The target was a 4-oxalocrotonate tautomerase domain-containing protein from Clostridia, possibly represented here by a single domain.

Target sequence: MPVVKIHISSTVLPFQKPLLVKEVRNSLVELLNIDEQIGQVILYEALPQLRNAHESRNSNFVYVEIVMYPGRSPEIKKTLLQRVCSLVSKYIEIEIKDINSCIIEIPPENWYGGITYS

The starting design was a 93-residue minibinder: GIEVIVEVDGETIRIELQPKTNKGLKSVQDVELEIYKQFVDAMQEIRKRLGFKSLEAYKAVVESAGRRVYRAVQRMRRSGELRRFLDAVLRNN

Modelled complex:
Amino acid sequence: MPVVKIHISSTVLPFQKPLLVKEVRNSLVELLNIDEQIGQVILYEALPQLRNAHESRNSNFVYVEIVMYPGRSPEIKKTLLQRVCSLVSKYIEIEIKDINSCIIEIPPENWYGGITYS
Amino acid sequence: GIEVIVEVDGETIRIELQPKTNKGLKSVQDVELEIYKQFVDAMQEIRKRLGFKSLEAYKAVVESAGRRVYRAVQRMRRSGELRRFLDAVLRNN
């Protein structure tokens, strides 16, 4: 159900990419108290020339989007955002001020996943 | 194991990396990522202990040493060493 999209520069080191997505997925499972089989993290890379922001931003700035159902407390959502930004900062060596993140809540009727027949 | 030498402000620091058996390792990729995590954790400890003049200075060291770690781990993966470690861990569990 939750999907995390992480948008980075393609210049991030090869070993950092899979490490980041794994640690973020582990944090989803932990903080949202969901089944370990749930949660998806997708890394999106763009070449530096396809990325633009004011020069006061680190050129390796990161955008994070967390898609999830509504209903979690504001405190849990804040903790989740802070944890994901902390992991990005740790593994990509970027300051928190150069990471933007948000939660997009999608009502269940607007979400379709696999169907389990029993 | 993998040994990586890092130079910070004239000080030479030796980092030794090898997978730990205290995780639920289920695949060769898990073994590989555990080594990378150890490297990042070691670099964070060095940063905490010695301090760096800037984030850019820290990143430059991580980049240089991290490329060497990456190449070493890729050689271990191609040679079957990571697979042999995983098999040993699974037998002992």
């Amino acid at each position: 159900m939750p999907v995390v999209k992480i948008h980075i520069s393609s210049t991030v080191l090869p070993f950092q990419k899979p490490l980041l997505v794994k640690e973020v997925r582990n944090s989803l499972v932990e903080l949202l108290n969901i089944d370990e089989q749930i949660g998806q993290v997708i890394l999106y890379e763009a070449l530096p020339q396809l990325r633009n922001a004011h020069e006061s931003r680190n050129s390796n700035f990161v955008y994070v989007e967390i898609v999830m159902y509504p209903g979690r407390s504001p405190e849990i959502k804040k903790t989740l955002l802070q944890r994901v930004c902390s992991l990005v900062s740790k593994y990509i060596e970027i300051e928190i001020k150069d990471i933007n993140s948000c939660i997009i809540e999608i009502p269940p009727e607007n979400w379709y996943g696999g169907i389990t027949y029993s | 194991g993998i040994e990586v030498i890092v130079e910070v402000d004239g000080e030479t620091i030796r980092i030794e990396l090898q997978p730990k058996t205290n995780k639920g390792l289920k695949s060769v990729q898990d073994v590989e990522l555990e080594i990378y995590k150890q490297f990042v954790d070691a670099m964070q400890e060095i940063r905490k202990r010695l301090g760096f003049k800037s984030l850019e200075a820290y990143k430059a060291v991580v980049e240089s040493a991290g490329r060497r770690v990456y190449r070493a781990v890729q050689r271990m993966r191609r040679s079957g060493e990571l697979r042999r470690f995983l098999d040993a861990v699974l037998r002992n569990n």

The site combined an exposed, largely nonpolar stretch of the target (L13, P14, F15, P18 and L19) with the charged residues K22, E23, K90 and E93. The binder's first helix ran past F15, L19, K22 and K90, while its second met L13 to F15 and the loop from E93 to E95. All structures and outcomes described here are a model's predictions, plausible but unverified by experiment. Each mutant was compared with the working design, meaning the best one up to that point.

## Mutant 1: position 78

Replacing R with K at position 78 made the design rank worse. Neither side chain, on the binder's second helix, held a steady contact with the target, and both were positively charged. The contacts did not explain the drop.

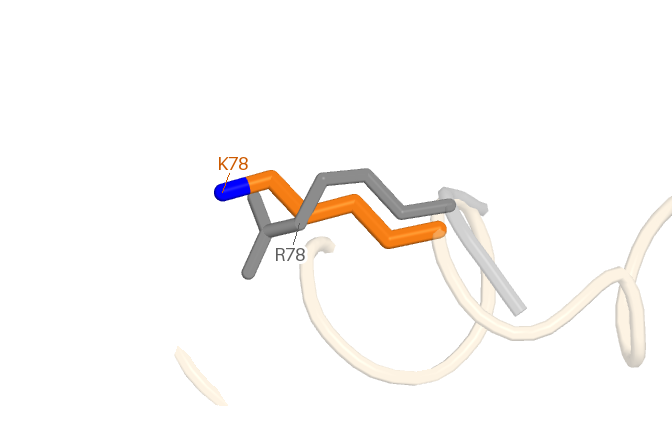
R to K at position 78, with no target residue near enough to draw; close-ups show the old side chain in gray, the new one in orange and target residues in blue. Each close-up shows one of several predicted models, with close polar atoms joined by dashes; the text follows the consensus of the predictions, so the two can differ.

## Mutant 2: positions 66 and 67

G to M at position 66, together with R to W at position 67, came out behind in the prediction. On the second helix, G66 had only grazed the target's F15, whereas methionine packed against P14 and F15. Tryptophan lost R67's faint touch on target L13. The first helix's contacts also shifted, away from the target's E23 and K90 and toward F15 and L19. Neither replacement could be blamed alone.

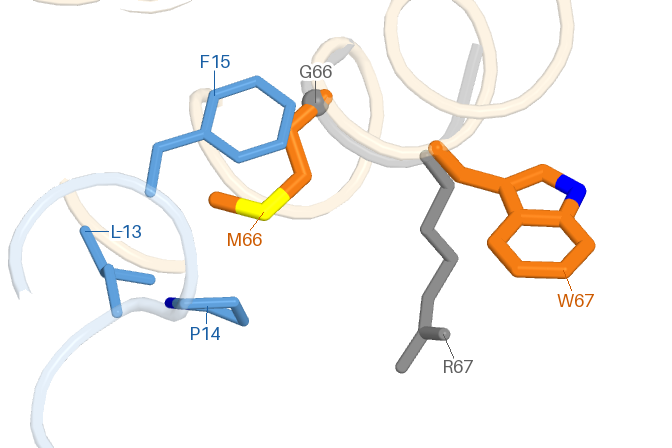
G to M at position 66 and R to W at position 67 beside target L13, P14 and F15, with the old binder laid onto the new pose.

## Mutant 3: position 62

With V to F at position 62, the modelled interaction got stronger. Valine, on the second helix, had reached only the target's E93. Phenylalanine kept that contact and extended to F15 and Q16, probably filling space beside the target's aromatic ring. Although the binder's E63 stopped packing on target L13, this mutant became the working design.

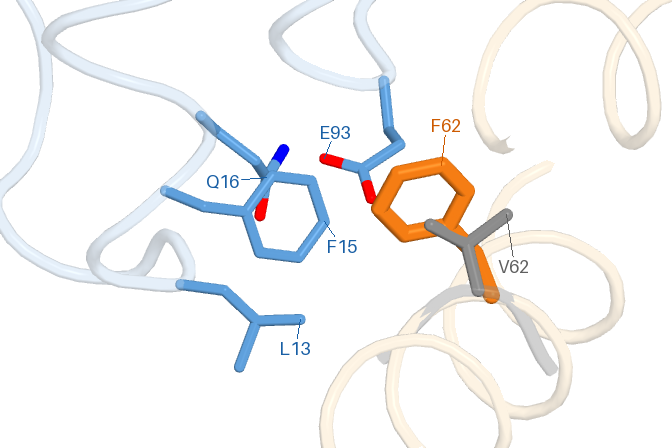
V to F at position 62, with target L13, F15, Q16 and E93.

## Mutant 4: position 36

The replacement of Y with W at position 36 ranked far worse. Tyrosine had packed against the target's F15 from the first helix, but with tryptophan the model could not place the binder reliably. The larger double ring may not have fitted there.

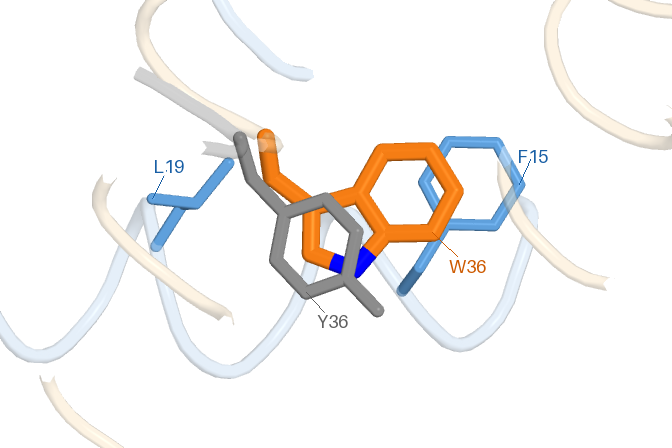
Y to W at position 36, near target F15 and L19.

## Mutant 5: position 67

R to E at position 67 weakened the modelled interaction. In the working design, the long arginine side chain lay against the target's L13. The shorter, oppositely charged glutamate found no lasting partner, so the lost packing may have contributed.

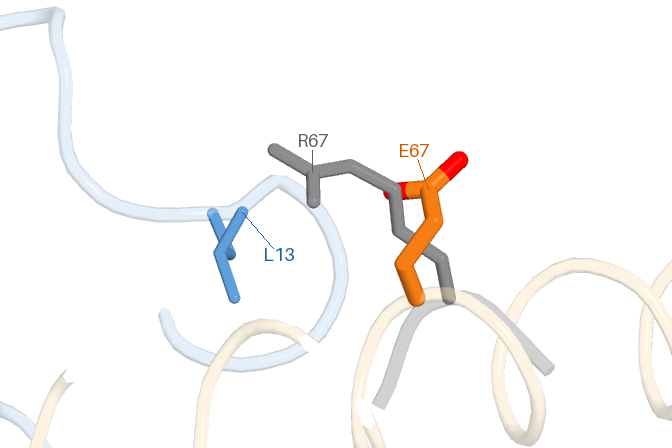
R to E at position 67, beside target L13.

## Mutant 6: position 55

Changing L to R at position 55 left the design far behind in the prediction. Leucine, on the second helix, had packed on the target's E93. Arginine formed a salt bridge with E93, packed along E93 to E95 and hydrogen-bonded to the I94 backbone. The binder's R47 also paired with E93, and E63 regained target L13, but F62 lost E93. The new polar contacts may not have repaid the cost of removing water from charged groups.

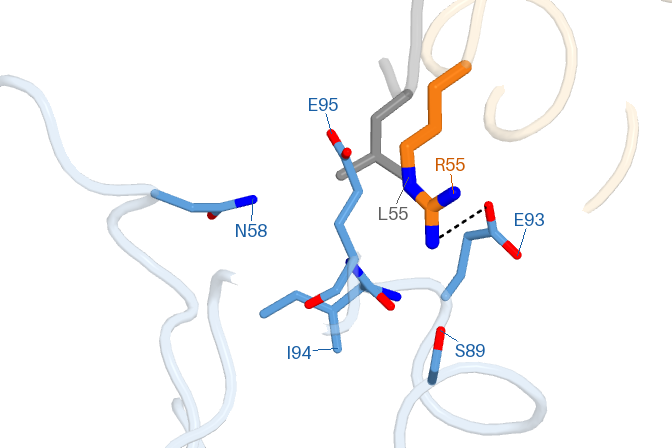
L to R at position 55, with target N58, S89, E93, I94 and E95.

## Mutant 7: position 37

The mutant with K to E at position 37 ranked far worse. Lysine, on the first helix, had packed on the target's E23 while sitting near the like-charged K90. Glutamate bridged to K90 and both hydrogen-bonded to and packed on Y91, but now faced a like charge in E23. The binder's D30 also lost its salt bridge with target K22. Reversing the charge apparently traded one repulsion for another and disturbed a pairing elsewhere.

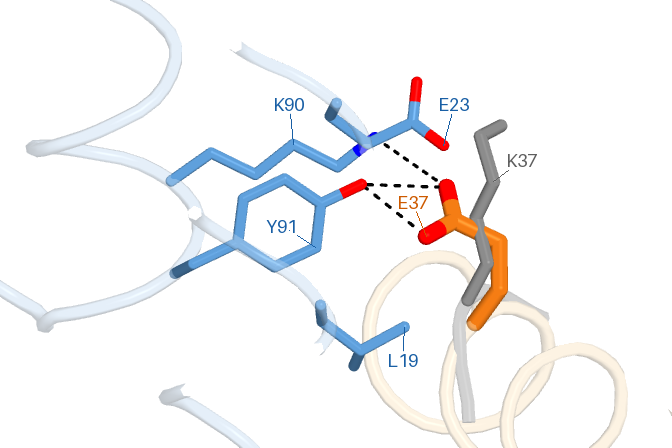
K to E at position 37, among target L19, E23, K90 and Y91.

## Mutant 8: position 66

The modelled interaction became much weaker with G to D at position 66. Glycine had lightly brushed the target's L13 and F15, and the aspartate mutant had no dependable pose. A carboxylate was probably hard to accommodate so close to these nonpolar side chains.

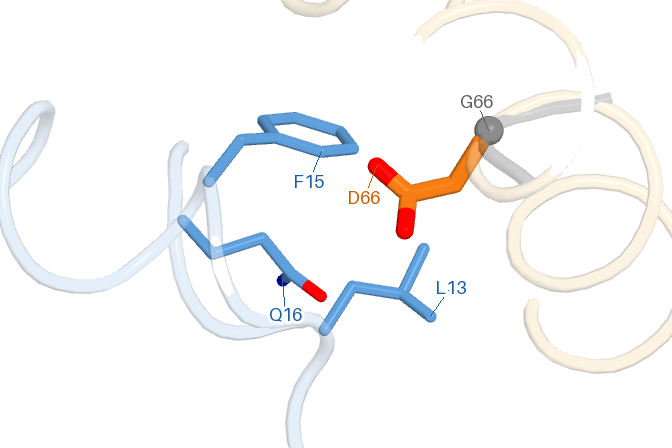
G to D at position 66 near target L13, F15 and Q16, with the mutant laid onto the earlier design's pose.

## Mutant 9: position 58

Y to N at the binder's position 58 came out far behind in the prediction. Tyrosine had rested against the target's E93 from the second helix, and the small, polar asparagine made no stable contact. New salt bridges, from binder K37 to target E23 and from binder R47 to target E93, did not compensate, which suggested that the ring's packing mattered more.

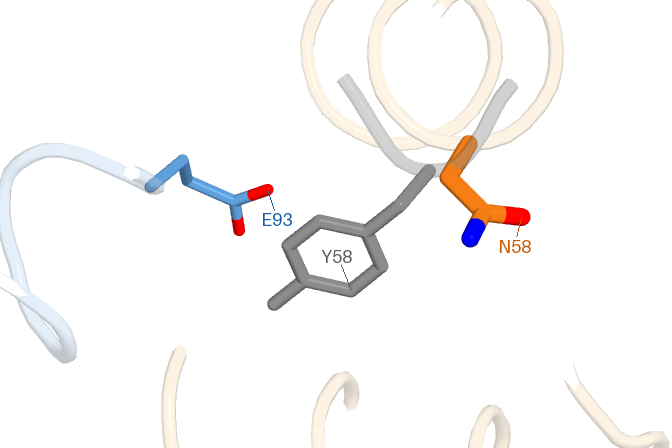
Y to N at position 58, beside target E93.

## Mutant 10: position 33

Replacing L with A at position 33 ranked far worse. Leucine had covered the target's P18 and L19 from the first helix, and with alanine no convincing complex was predicted. A methyl group was presumably too small to cover that hydrophobic patch.

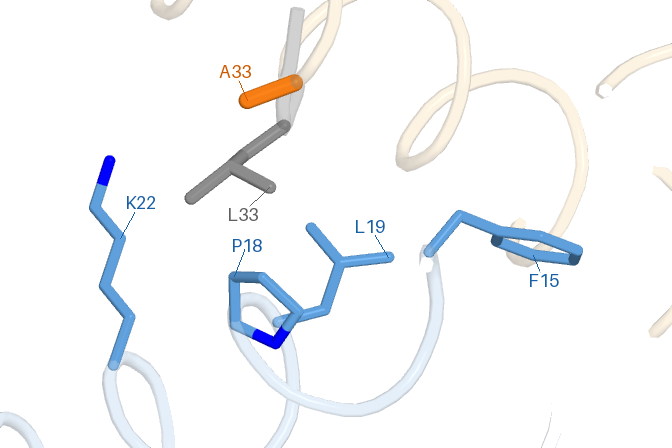
L to A at position 33, with target F15, P18, L19 and K22.

## Mutant 11: positions 55 and 56

L to F at position 55, combined with E to L at position 56, gave a weaker modelled interaction. Phenylalanine extended leucine's packing from the target's E93 to I94 and E95. However, L56 gave up the glutamate's glancing contact with target N58, and the binder's F62 lost target Q16. The effects of the two replacements could not be separated.

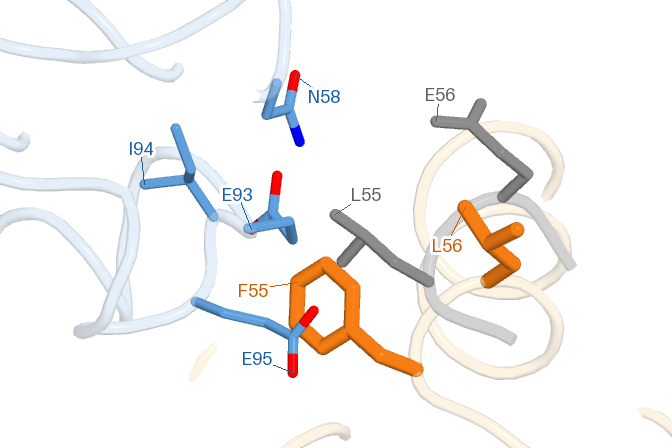
L to F at position 55 and E to L at position 56, with target N58, E93, I94 and E95.

## Mutant 12: position 62

With F to T at position 62, the design fell far behind in the prediction. Phenylalanine had spanned the target's F15, Q16 and E93, while threonine left the binding pose uncertain. Threonine is about the size of the original valine and more polar, so this result also pointed to a need for nonpolar bulk.

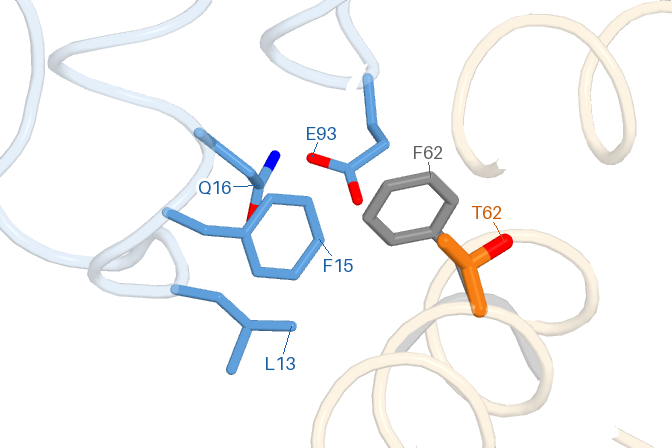
F to T at position 62 near target L13, F15, Q16 and E93, with the mutant laid onto the earlier design's pose.

## Mutant 13: positions 33 and 36

The pairing of L to F at position 33 with Y to W at position 36 ranked far worse. The original residues had packed on the target's P18, L19 and F15, and the bulkier pair yielded no trustworthy pose. Tryptophan alone had done the same, so little could be learned about phenylalanine at position 33.

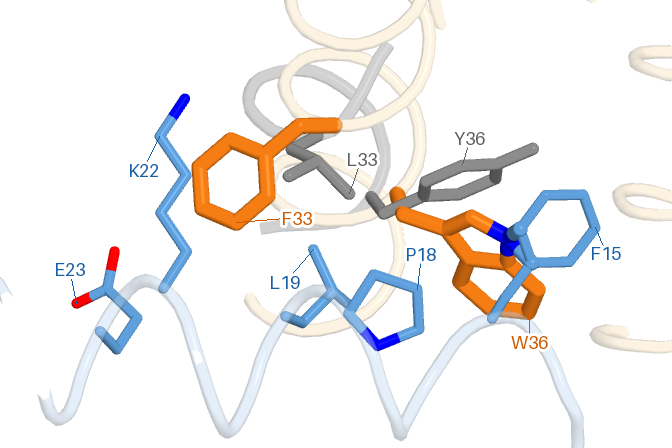
L to F at position 33 and Y to W at position 36, with target F15, P18, L19, K22 and E23.

## Mutant 14: position 30

D to E at position 30 came out behind in the prediction. Aspartate, on the first helix, had formed a salt bridge with the target's K22, which glutamate hardly reached. The binder's R67 also slipped off target L13. The charge was unchanged, so the extra methylene probably spoiled the geometry of the pair.

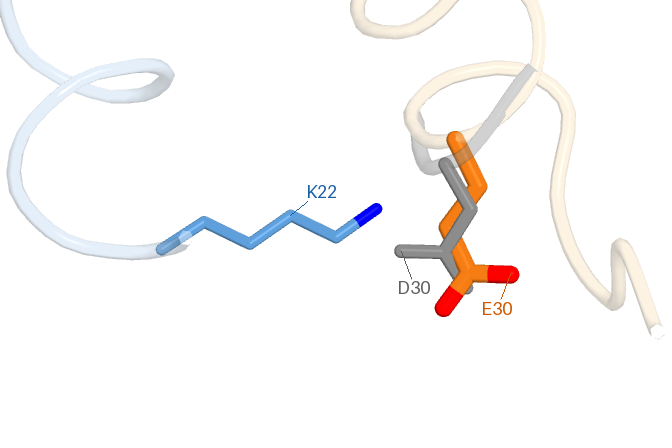
D to E at position 30, beside target K22.

## Mutant 15: position 55

L to I at position 55 strengthened the modelled interaction. Isoleucine packed on the target's I94 and E95 as well as on leucine's partner, E93. Nearby, binder E56 gained a hydrogen bond to target N58, and binder K59 gained one to the target's T11 backbone, along with a salt bridge to E93. Arginine and phenylalanine had reached the same loop residues, so the benefit may have come from how the compact, branched side chain seated its neighbours. This mutant became the working design.

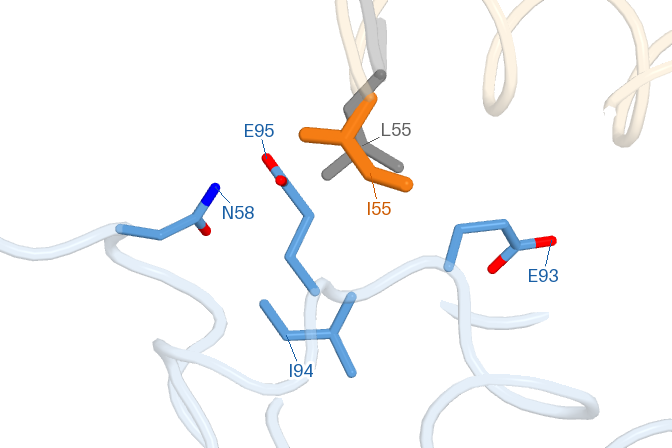
L to I at position 55, with target N58, E93, I94 and E95.

## Mutant 16: position 70

The design ranked far worse with Y to F at position 70. Both rings packed on the target's P14 and F15, yet the polar contacts just gained by binder E56 and K59 disappeared. Removing the hydroxyl may have shifted the second helix, though the local contacts did not show why.

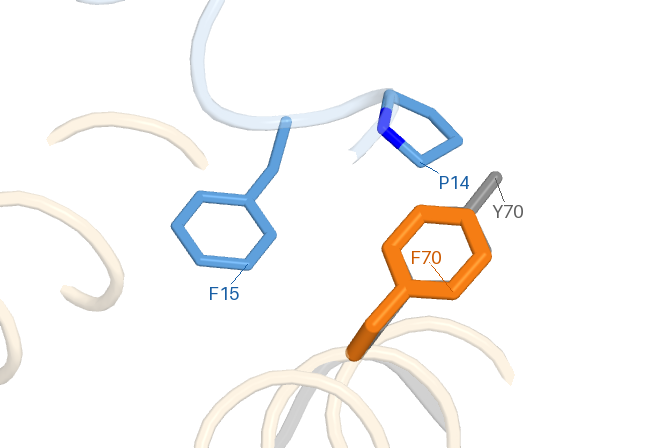
Y to F at position 70, against target P14 and F15.

## Mutant 17: position 36

Y to W at position 36, now in the design carrying I55, made the modelled interaction much weaker. Tyrosine's packing on target F15 again gave way to an unreliable pose, supporting the inference that tryptophan was a poor fit.

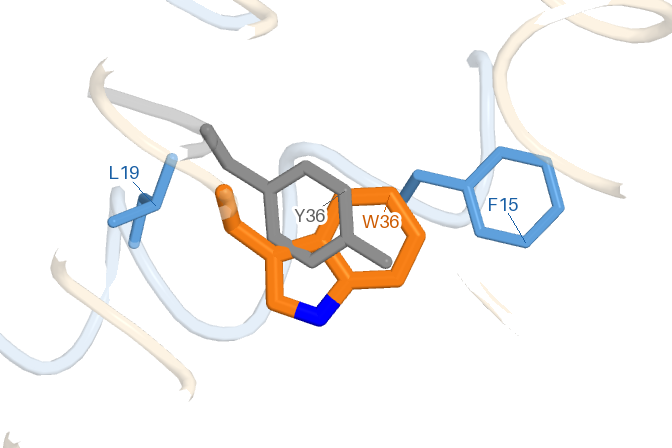
Y to W at position 36, with target F15 and L19.

## Mutant 18: positions 25 and 63

L to A at position 25, made alongside E to H at position 63, came out ahead in the prediction. Position 25, in a binder loop, had no steady target contact before or after. On the second helix, E63 had only skimmed the target's T11 and L13, whereas histidine packed on V12 and L13. Binder K59 added packing and another hydrogen bond with T11, while R67 left L13. A less charged ring plausibly suited this nonpolar stretch, but neither replacement was tested alone. Both were carried forward.

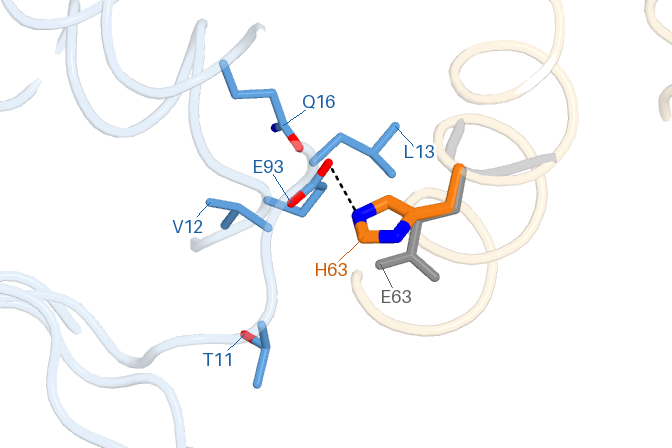
E to H at position 63, with target T11, V12, L13, Q16 and E93.

## The final design

Mutant 18 was the best overall. It ranked far better than the start and had a confidently predicted interface. It carried L to A at position 25, L to I at position 55, V to F at position 62 and E to H at position 63.

Final sequence: GIEVIVEVDGETIRIELQPKTNKGAKSVQDVELEIYKQFVDAMQEIRKRLGFKSIEAYKAVFHSAGRRVYRAVQRMRRSGELRRFLDAVLRNN

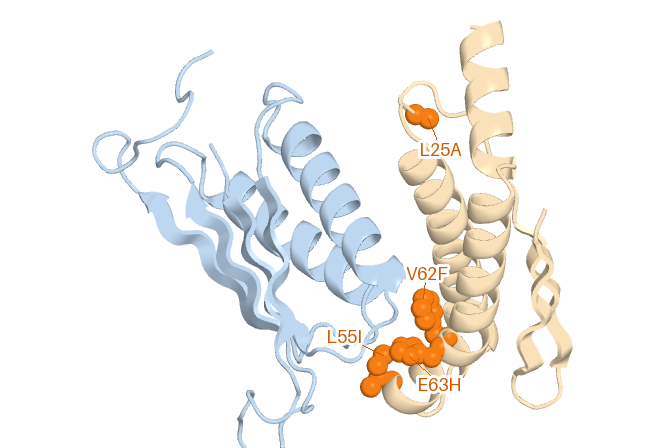
The whole final complex, with the target in pale blue, the binder in pale orange and side chains that differ from the start as orange spheres.

## What the predictions favored

The predictions favored a close-fitting hydrophobic surface around the target's F15, supplied by binder Y36, F39, F62 and Y70, with L33 covering target P18 and L19. Position 62 did best with a large aromatic ring, position 36 with tyrosine over tryptophan, and position 70 with its hydroxyl intact. Against the target's E93 to E95 loop, the preference was for a branched nonpolar I55 and an aromatic Y58.

Around this core, the predictions favored the short acid D30 opposite target K22, and lysine over glutamate at position 37. The best design also had V40, D41 and Q44 against target K90, E56 and K59 hydrogen-bonded to target N58 and T11 respectively, and H63 on target V12 and L13, although these were not tested singly.

The replacements to avoid were those that shrank positions 33, 58 or 62, put an acid at 66 or 67, or put arginine at 55. New salt bridges were a poor guide, since several mutants gained them and still ranked far worse.